Engineer: The target is a bacterial toxin: MMAYTLVISPVARDDLKQIYQYGALNWGISRATSYLEHIKEQLWHLTEHPEMGVMRDELLPAMRSLSVDSHVVFYRLQELQVQIVRVLHARQDPQLHIK

The starting binder is a nanobody: EVQLVESGGGLVQPGGSLRLSCAASGFTVSDYLMSWVRQAPGKGLEWIGRIFRRGSTDYNPSLKSLVTISRDNSKNTLYLQMNSLRAEDTATYYCARIAIDDSFDSTVWRAYPDYWGQGTTVTVSS

The two are predicted to dock like this:
Amino acid sequence: MMAYTLVISPVARDDLKQIYQYGALNWGISRATSYLEHIKEQLWHLTEHPEMGVMRDELLPAMRSLSVDSHVVFYRLQELQVQIVRVLHARQDPQLHIK
Amino acid sequence: EVQLVESGGGLVQPGGSLRLSCAASGFTVSDYLMSWVRQAPGKGLEWIGRIFRRGSTDYNPSLKSLVTISRDNSKNTLYLQMNSLRAEDTATYYCARIAIDDSFDSTVWRAYPDYWGQGTTVTVSS
């Protein structure tokens, strides 16, 4: 069984940090922590199910997206890596934020 | 002190079912990613599956139809249900606690076993 490595881009790390900070201010620390953990758990599922996201080649070659509650994870599969590119709110336009 | 103790192994006939237990002490099972692994005689370790803190699971595709991982938080115990057992399922079965390093300071997130049980042996034979 080939295991995928989970790689998080600097911008995606900032995305996750902002999601946590927003949630902590608006819903409290407990709910924000739980929400962030849910997103991270989905990222870990991708290491066993890397092709479960929807293909998004129109954004970038090999790009995929996976919806997690109010957010969408954008990732690429390359060199046995799940490369997390962005984590955007579902209402954001990915064309404006991916490139 | 962190400890994991597997039990429930034994002799079972082909086609039978068995539920293995992994009793944890020194930590709360629902706070960690937990995994089951087995080792058949003369073979390497084979990953069976994992259960995440929020309760979702992943399984080895070759075993997915035969196994189910669950837990009982009131007993702080992890379970492996195995069905339709075959001779090739003869192995020592281990549970493991998985440490996750998913810090915002890291670009590569890592997961690795930090505690193992002693194993329980399952023999599938007529």
């Amino acid at each position: 069984m080939m295991a995928y490595t989970l790689v998080i881009s600097p911008v995606a790390r900032d995305d996750l940090k902002q999601i946590y900070q927003y949630g902590a201010l608006n819903w409290g620390i407990s709910r924000a922590t739980s929400y962030l953990e849910h997103i991270k758990e989905q990222l870990w599922h991708l290491t066993e199910h890397p092709e479960m996201g929807v293909m998004r080649d129109e954004l970038l070659p090999a790009m995929r997206s996976l919806s997690v509650d109010s957010h969408v994870v954008f990732y690429r599969l390359q060199e046995l890596q799940v490369q997390i590119v962005r984590v955007l709110h579902a209402r954001q336009d990915p064309q404006l934020h991916i490139k | 002190e962190v400890q994991l103790v597997e039990s429930g192994g034994g002799l079972v006939q082909p086609g039978g079912s068995l539920r293995l237990s992994c009793a944890a002490s020194g930590f709360t099972v629902s706070d960690y990613l937990m995994s089951w692994v087995r080792q058949a005689p003369g073979k390497g370790l084979e990953w069976i599956g994992r259960i995440f803190r929020r309760g979702s699971t992943d399984y080895n595709p070759s075993l997915k139809s035969l196994v189910t991982i669950s837990r009982d938080n009131s007993k702080n115990t992890l379970y492996l249900q195995m069905n339709s057992l075959r001779a090739e399922d003869t192995a020592t079965y281990y549970c493991a606690r998985i440490a996750i390093d998913d810090s915002f300071d890291s670009t590569v997130w890592r997961a690795y076993p930090d505690y193992w049980g002693q194993g329980t042996t399952v023999t599938v034979s007529s």

How does it sit?

Analyst: Numbering each chain sequentially, the binder's CDR2 lies along the target helix carrying E37, E41, W44 and H45. In CDR3, T107 and W109 pair backbone to backbone with a target strand at I8 and L6, while F104 rests against target L16 and K17. All structures and binding effects here are predicted by computation, not measured in a laboratory.

Engineer: What does R54N/S56T do in CDR2?

Analyst: It is predicted to be severely damaging. Binder R54 lies against target E37, H38 and E41 and hydrogen-bonds to S34, while binder S56 bonds to target E41 and H45. The candidate has no reliable placement, and either swap could be responsible.

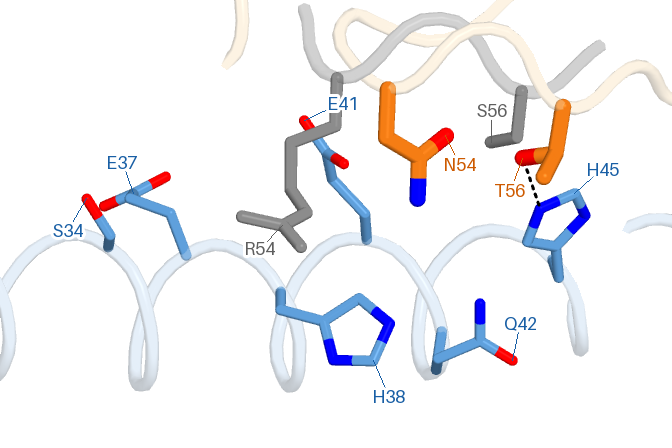
R54N/S56T near target S34, E41 and H45, with old side chains gray, new ones orange and target residues blue. Dashes in these pictures mark polar contacts in a single prediction; the text counts only contacts that most of the models share.

Engineer: And G55A/T107R, spanning CDR2 and CDR3?

Analyst: This pair is predicted to be advantageous and becomes the running best. Neither glycine nor alanine at 55 makes steady contact. Binder R107 keeps the backbone bond to target I8 and adds packing on V7. Its longer side chain may explain the gain, though the swaps come together.

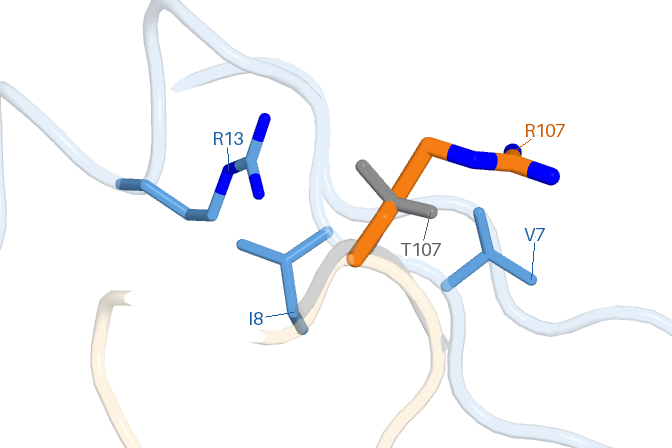
T107R beside target V7, I8 and R13.

Engineer: What about F104W/A111P in CDR3?

Analyst: Heavily damaging, by prediction. Binder F104 nestles against target L16, K17 and L36, and binder A111 touches target W44. No convincing complex remains. Tryptophan may be too bulky, or proline may distort the loop.

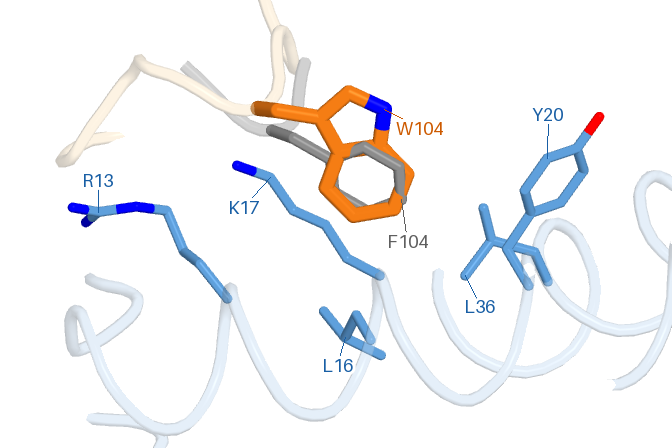
F104W among target L16, K17, Y20 and L36.

Engineer: Suppose two phenylalanines become charged, with F52R/F104E?

Analyst: That is predicted to be very damaging. Binder F52 covers target E41, W44 and H45, and binder F104 meets two target leucines. The candidate's position becomes uncertain, plausibly because charged groups are costly to bury on these surfaces.

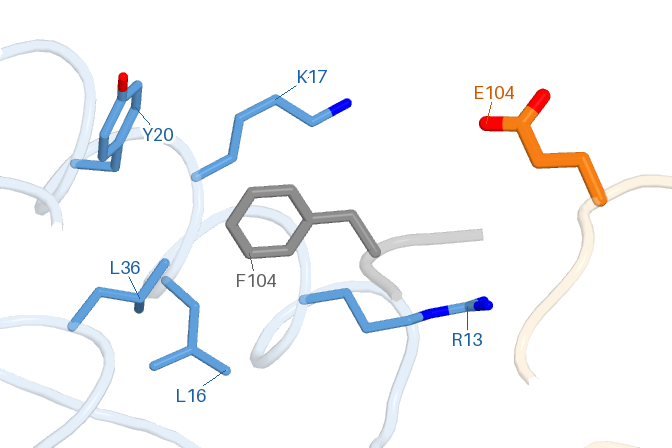
F104E laid onto the earlier design's pose, near target L16, K17 and L36.

Engineer: How does R50N/F52K fare in CDR2?

Analyst: The prediction is strongly damaging. Binder R50 hydrogen-bonds to target T47 and the W44 backbone. Asparagine probably cannot reach as far, and lysine lacks the flat ring of binder F52. No dependable arrangement emerges.

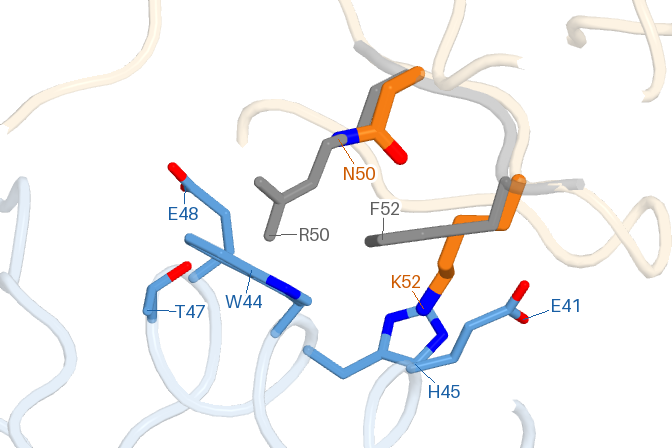
R50N/F52K overlaid on the earlier pose, with target E41, W44, H45 and T47.

Engineer: And R53T/S106R, one swap in each of those loops?

Analyst: It is expected to be severely damaging. Binder R53 forms a salt bridge with target E37, while binder S106 only grazes target R13. Threonine gives up that charge pairing, and the new arginine could repel R13, but without a credible pose both explanations are inferences.

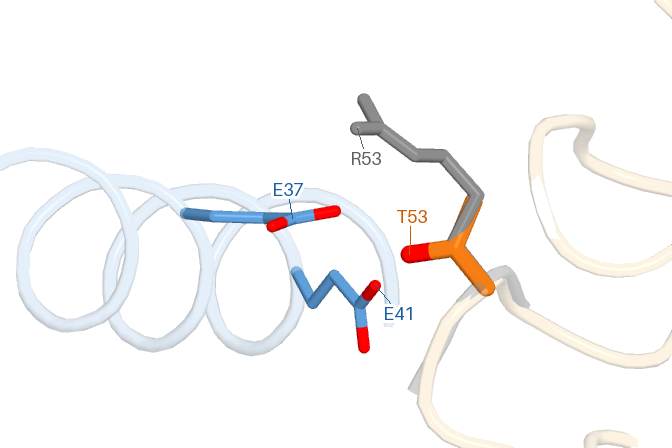
R53T superimposed on the earlier pose, near target E37 and E41.

Engineer: What do two CDR2 histidines do, in R53H/D58H?

Analyst: They are predicted to be highly damaging. Besides the charge facing target E37, the binder gives up D58, whose carboxylate hydrogen-bonds to target H45 and H49. Largely neutral rings may replace neither well, and the candidate cannot be placed reliably.

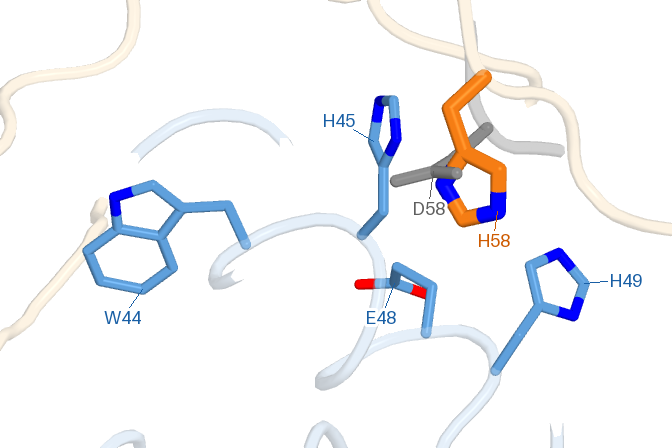
D58H beside target H45, E48 and H49.

Engineer: What if the neighbours change together, as R53H/R54N?

Analyst: Again the prediction is severely damaging. Both binder arginines lie against target E37, and R54 also reaches target E41. No settled complex appears. Removing both charges beside this acidic patch may be the cause, though their shares are unresolved.

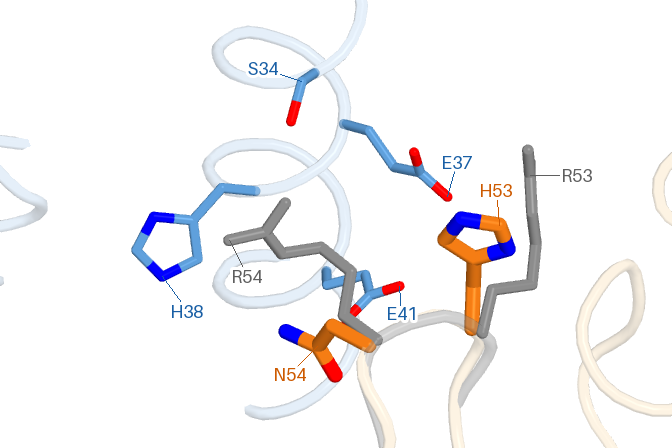
R53H/R54N laid over the earlier pose, with target S34, E37, H38 and E41.

Engineer: How about R50K/R107T?

Analyst: This candidate is predicted to be very damaging. Binder K50 makes a salt bridge with target E48 in place of arginine's bonds to W44 and T47. Binder T107 holds its backbone bond to target I8 but loses V7. Keeping a positive charge at 50 apparently does not make up for those losses.

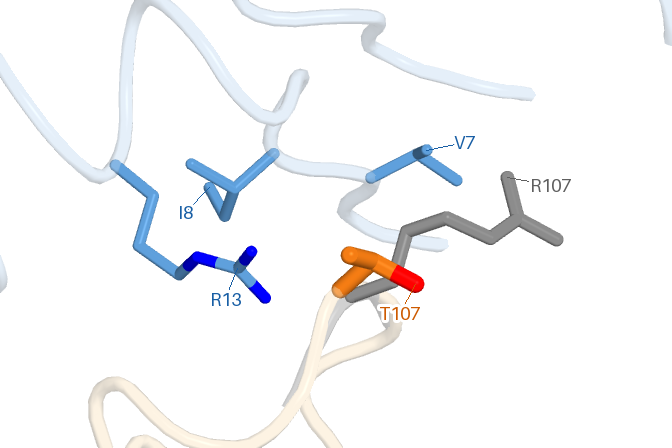
R107T next to target V7, I8 and R13.

Engineer: What happens with F104L/R107E in CDR3?

Analyst: The swaps are predicted to be advantageous, and join G55A in the running best. Binder L104 still contacts target L16 and K17, leaves L36, and makes a backbone hydrogen bond with R13. Binder E107 keeps target V7 and I8 despite the reversed charge. Elsewhere, binder D102 gains packing and a hydrogen bond with target W44, and binder D105 forms a salt bridge with target K17. The loop may seat better, through either swap or both.

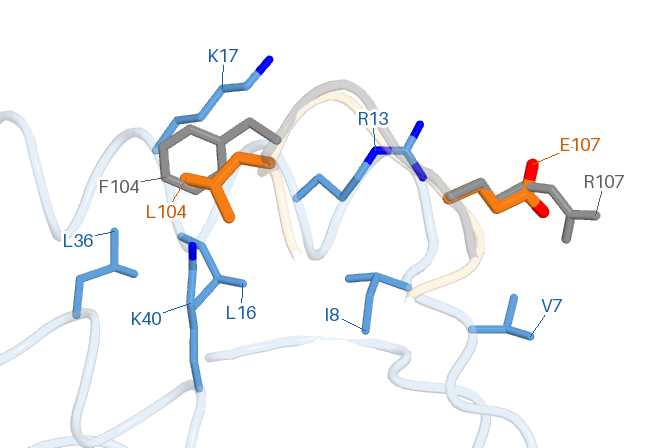
F104L/R107E with target V7, I8, R13, L16 and K17.

Engineer: And Y59T/D102E, in CDR2 and CDR3?

Analyst: It is predicted to be tolerated, leaving the running best unchanged. Binder Y59 only brushes target H49, so threonine sacrifices little. Binder E102 still hydrogen-bonds to target K40 and W44, which may suffice even without aspartate's K40 salt bridge and W44 packing.

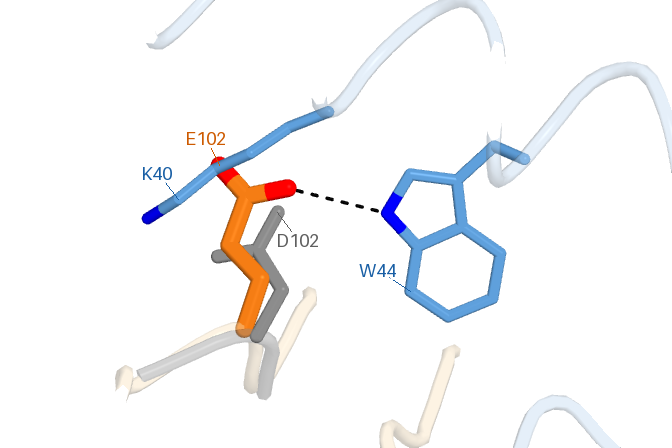
D102E beside target K40 and W44.

Engineer: What about two glycines in CDR2, R50G/S56G?

Analyst: Strongly damaging, in the prediction. The hydrogen bonds from these positions to target W44, T47, E41 and H45 vanish. Binder D58 and D102 also lose bonds to target H45 and W44, and binder E107 leaves target V7, suggesting that the wider interface loosens.

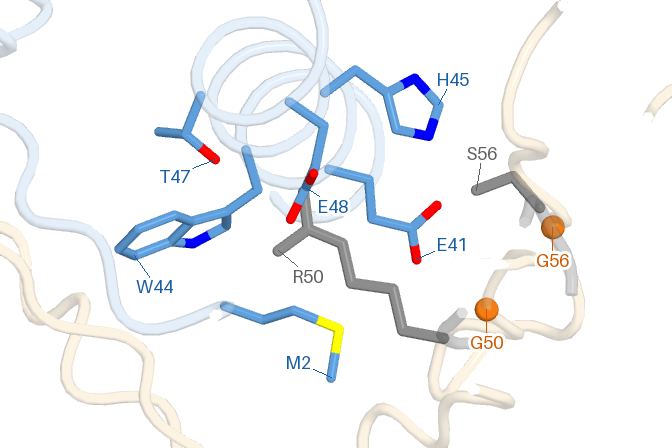
R50G/S56G facing target E41, W44, H45 and T47.

Engineer: How do aromatics in CDR3 fare, with D102F/V108Y?

Analyst: They are expected to be severely damaging. Phenylalanine cannot reproduce the polar side-chain contacts of binder D102 with target K40 and W44. Binder V108 merely skims target T5, L6 and V7, where tyrosine might crowd the strand. No trustworthy pose separates these possibilities.

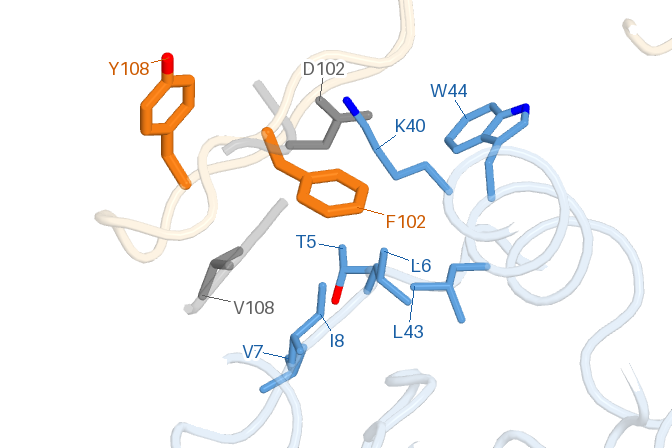
D102F/V108Y near target T5, L6, V7, K40 and W44.

Engineer: And L104F/E107T, which restores two starting residues?

Analyst: That is predicted to be heavily damaging. Binder F104 regains target L36, but binder T107 loses target V7. The links from binder D102 to target W44 and from binder D105 to target K17 also disappear. G55A, the only swap left, cannot sustain the predicted gain alone.

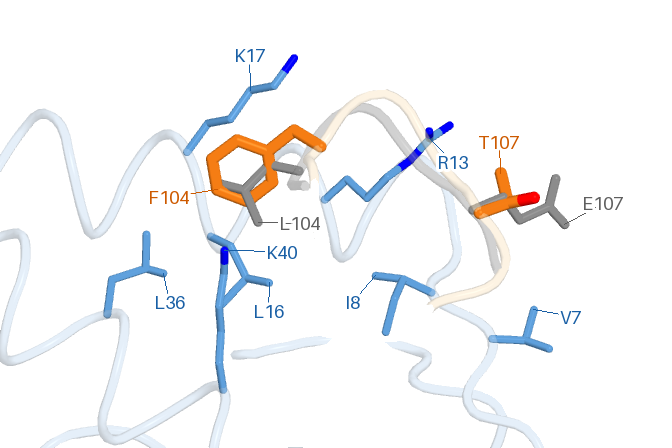
L104F/E107T with target V7, I8, L16, K17 and L36.

Engineer: What does R53K/R54G do in CDR2?

Analyst: The prediction is that it is tolerated, without displacing the running best. Binder K53 preserves the salt bridge to target E37. Binder G54 loses target S34 and H38 but keeps the backbone bond to E41. Arginine at 54 thus looks dispensable, so the earlier R54N outcomes may reflect asparagine itself or its partner swaps.

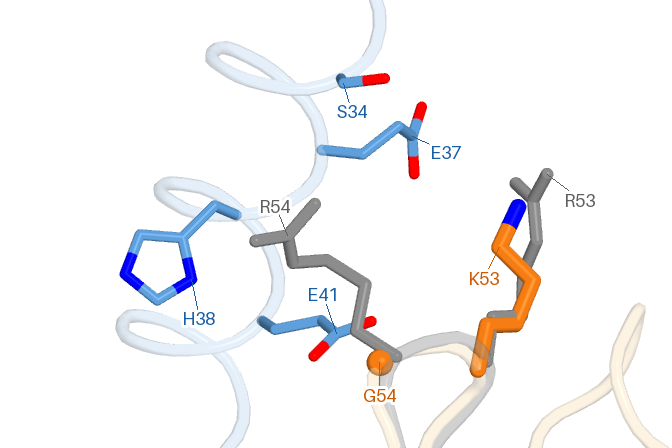
R53K/R54G near target S34, E37, H38 and E41.

Engineer: How do two longer side chains in CDR2 fare, with S56R/D58E?

Analyst: They are predicted to be strongly damaging. Binder R56 loses serine's hydrogen bonds to target E41 and H45 and only grazes E41 and Q42. Binder E58 keeps target H45 but gives up H49 and E48. Nearby, binder R50 and R54 lose their bonds to target T47 and S34, and binder F52 comes off target H45. The extra length may push the loop away from the helix.

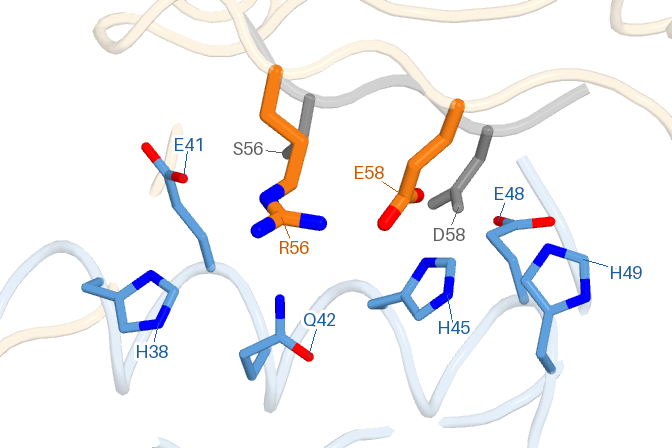
S56R/D58E near target E41, Q42, H45, E48 and H49.

Engineer: And R54G/T57I, in the same loop?

Analyst: This candidate is predicted to be tolerated, and is not carried forward. Glycine again keeps the backbone bond to target E41. Binder position 57 hardly meets target H45 with either side chain, which may explain its indifference.

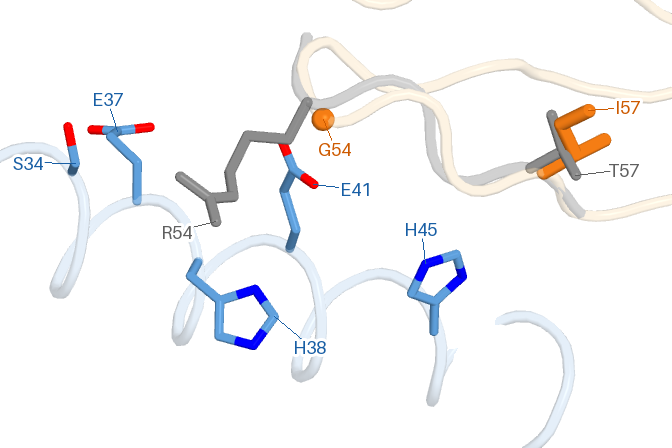
R54G/T57I beside target S34, H38, E41 and H45.

Engineer: What about T57I/A111L?

Analyst: It is predicted to be tolerated, so the running best stands. Binder I57 stays peripheral, and L111 in CDR3 rests on target W44 as alanine does. Binder D102 loses its contacts with that tryptophan, so the larger leucine may compensate, or those contacts may matter little.

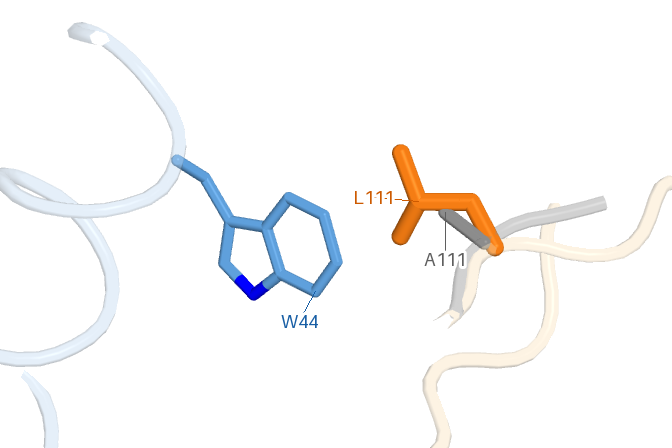
A111L next to target W44.

Engineer: Which design is best overall?

Analyst: The one carrying G55A/F104L/T107E, predicted to be far better than the start, with a confidently modelled interface: EVQLVESGGGLVQPGGSLRLSCAASGFTVSDYLMSWVRQAPGKGLEWIGRIFRRASTDYNPSLKSLVTISRDNSKNTLYLQMNSLRAEDTATYYCARIAIDDSLDSEVWRAYPDYWGQGTTVTVSS

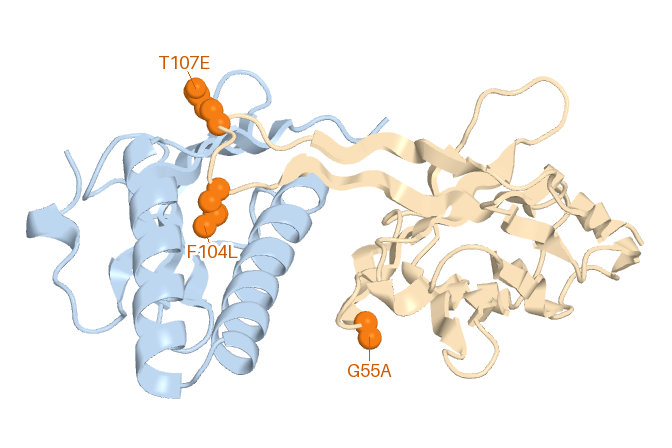
The whole final complex, target pale blue and binder pale orange, with side chains that differ from the start as orange spheres.

Engineer: What does this target want from a binder?

Analyst: In CDR2, the predictions favor arginine at 50, an aromatic ring at 52, a positive charge at 53 facing target E37, and short hydrogen-bonding S56 and D58 around target H45. Binder positions 54, 57 and 59 allow some variation.

In CDR3, they favor an acidic residue at 102 by target K40, binder D105 opposite target K17, leucine at 104, and a long side chain at 107 that reaches target V7. Binder W109, never swapped, fills a largely hydrophobic pocket between the target's strand and helices, while binder I100 and A111 cover target W44.

They argue against stripping the hydrogen bonds at 50, 56 and 58, putting charge at 52 or 104, or adding aromatic bulk at 102, 104 or 108. Because the swaps come in pairs, each single-position preference remains an inference.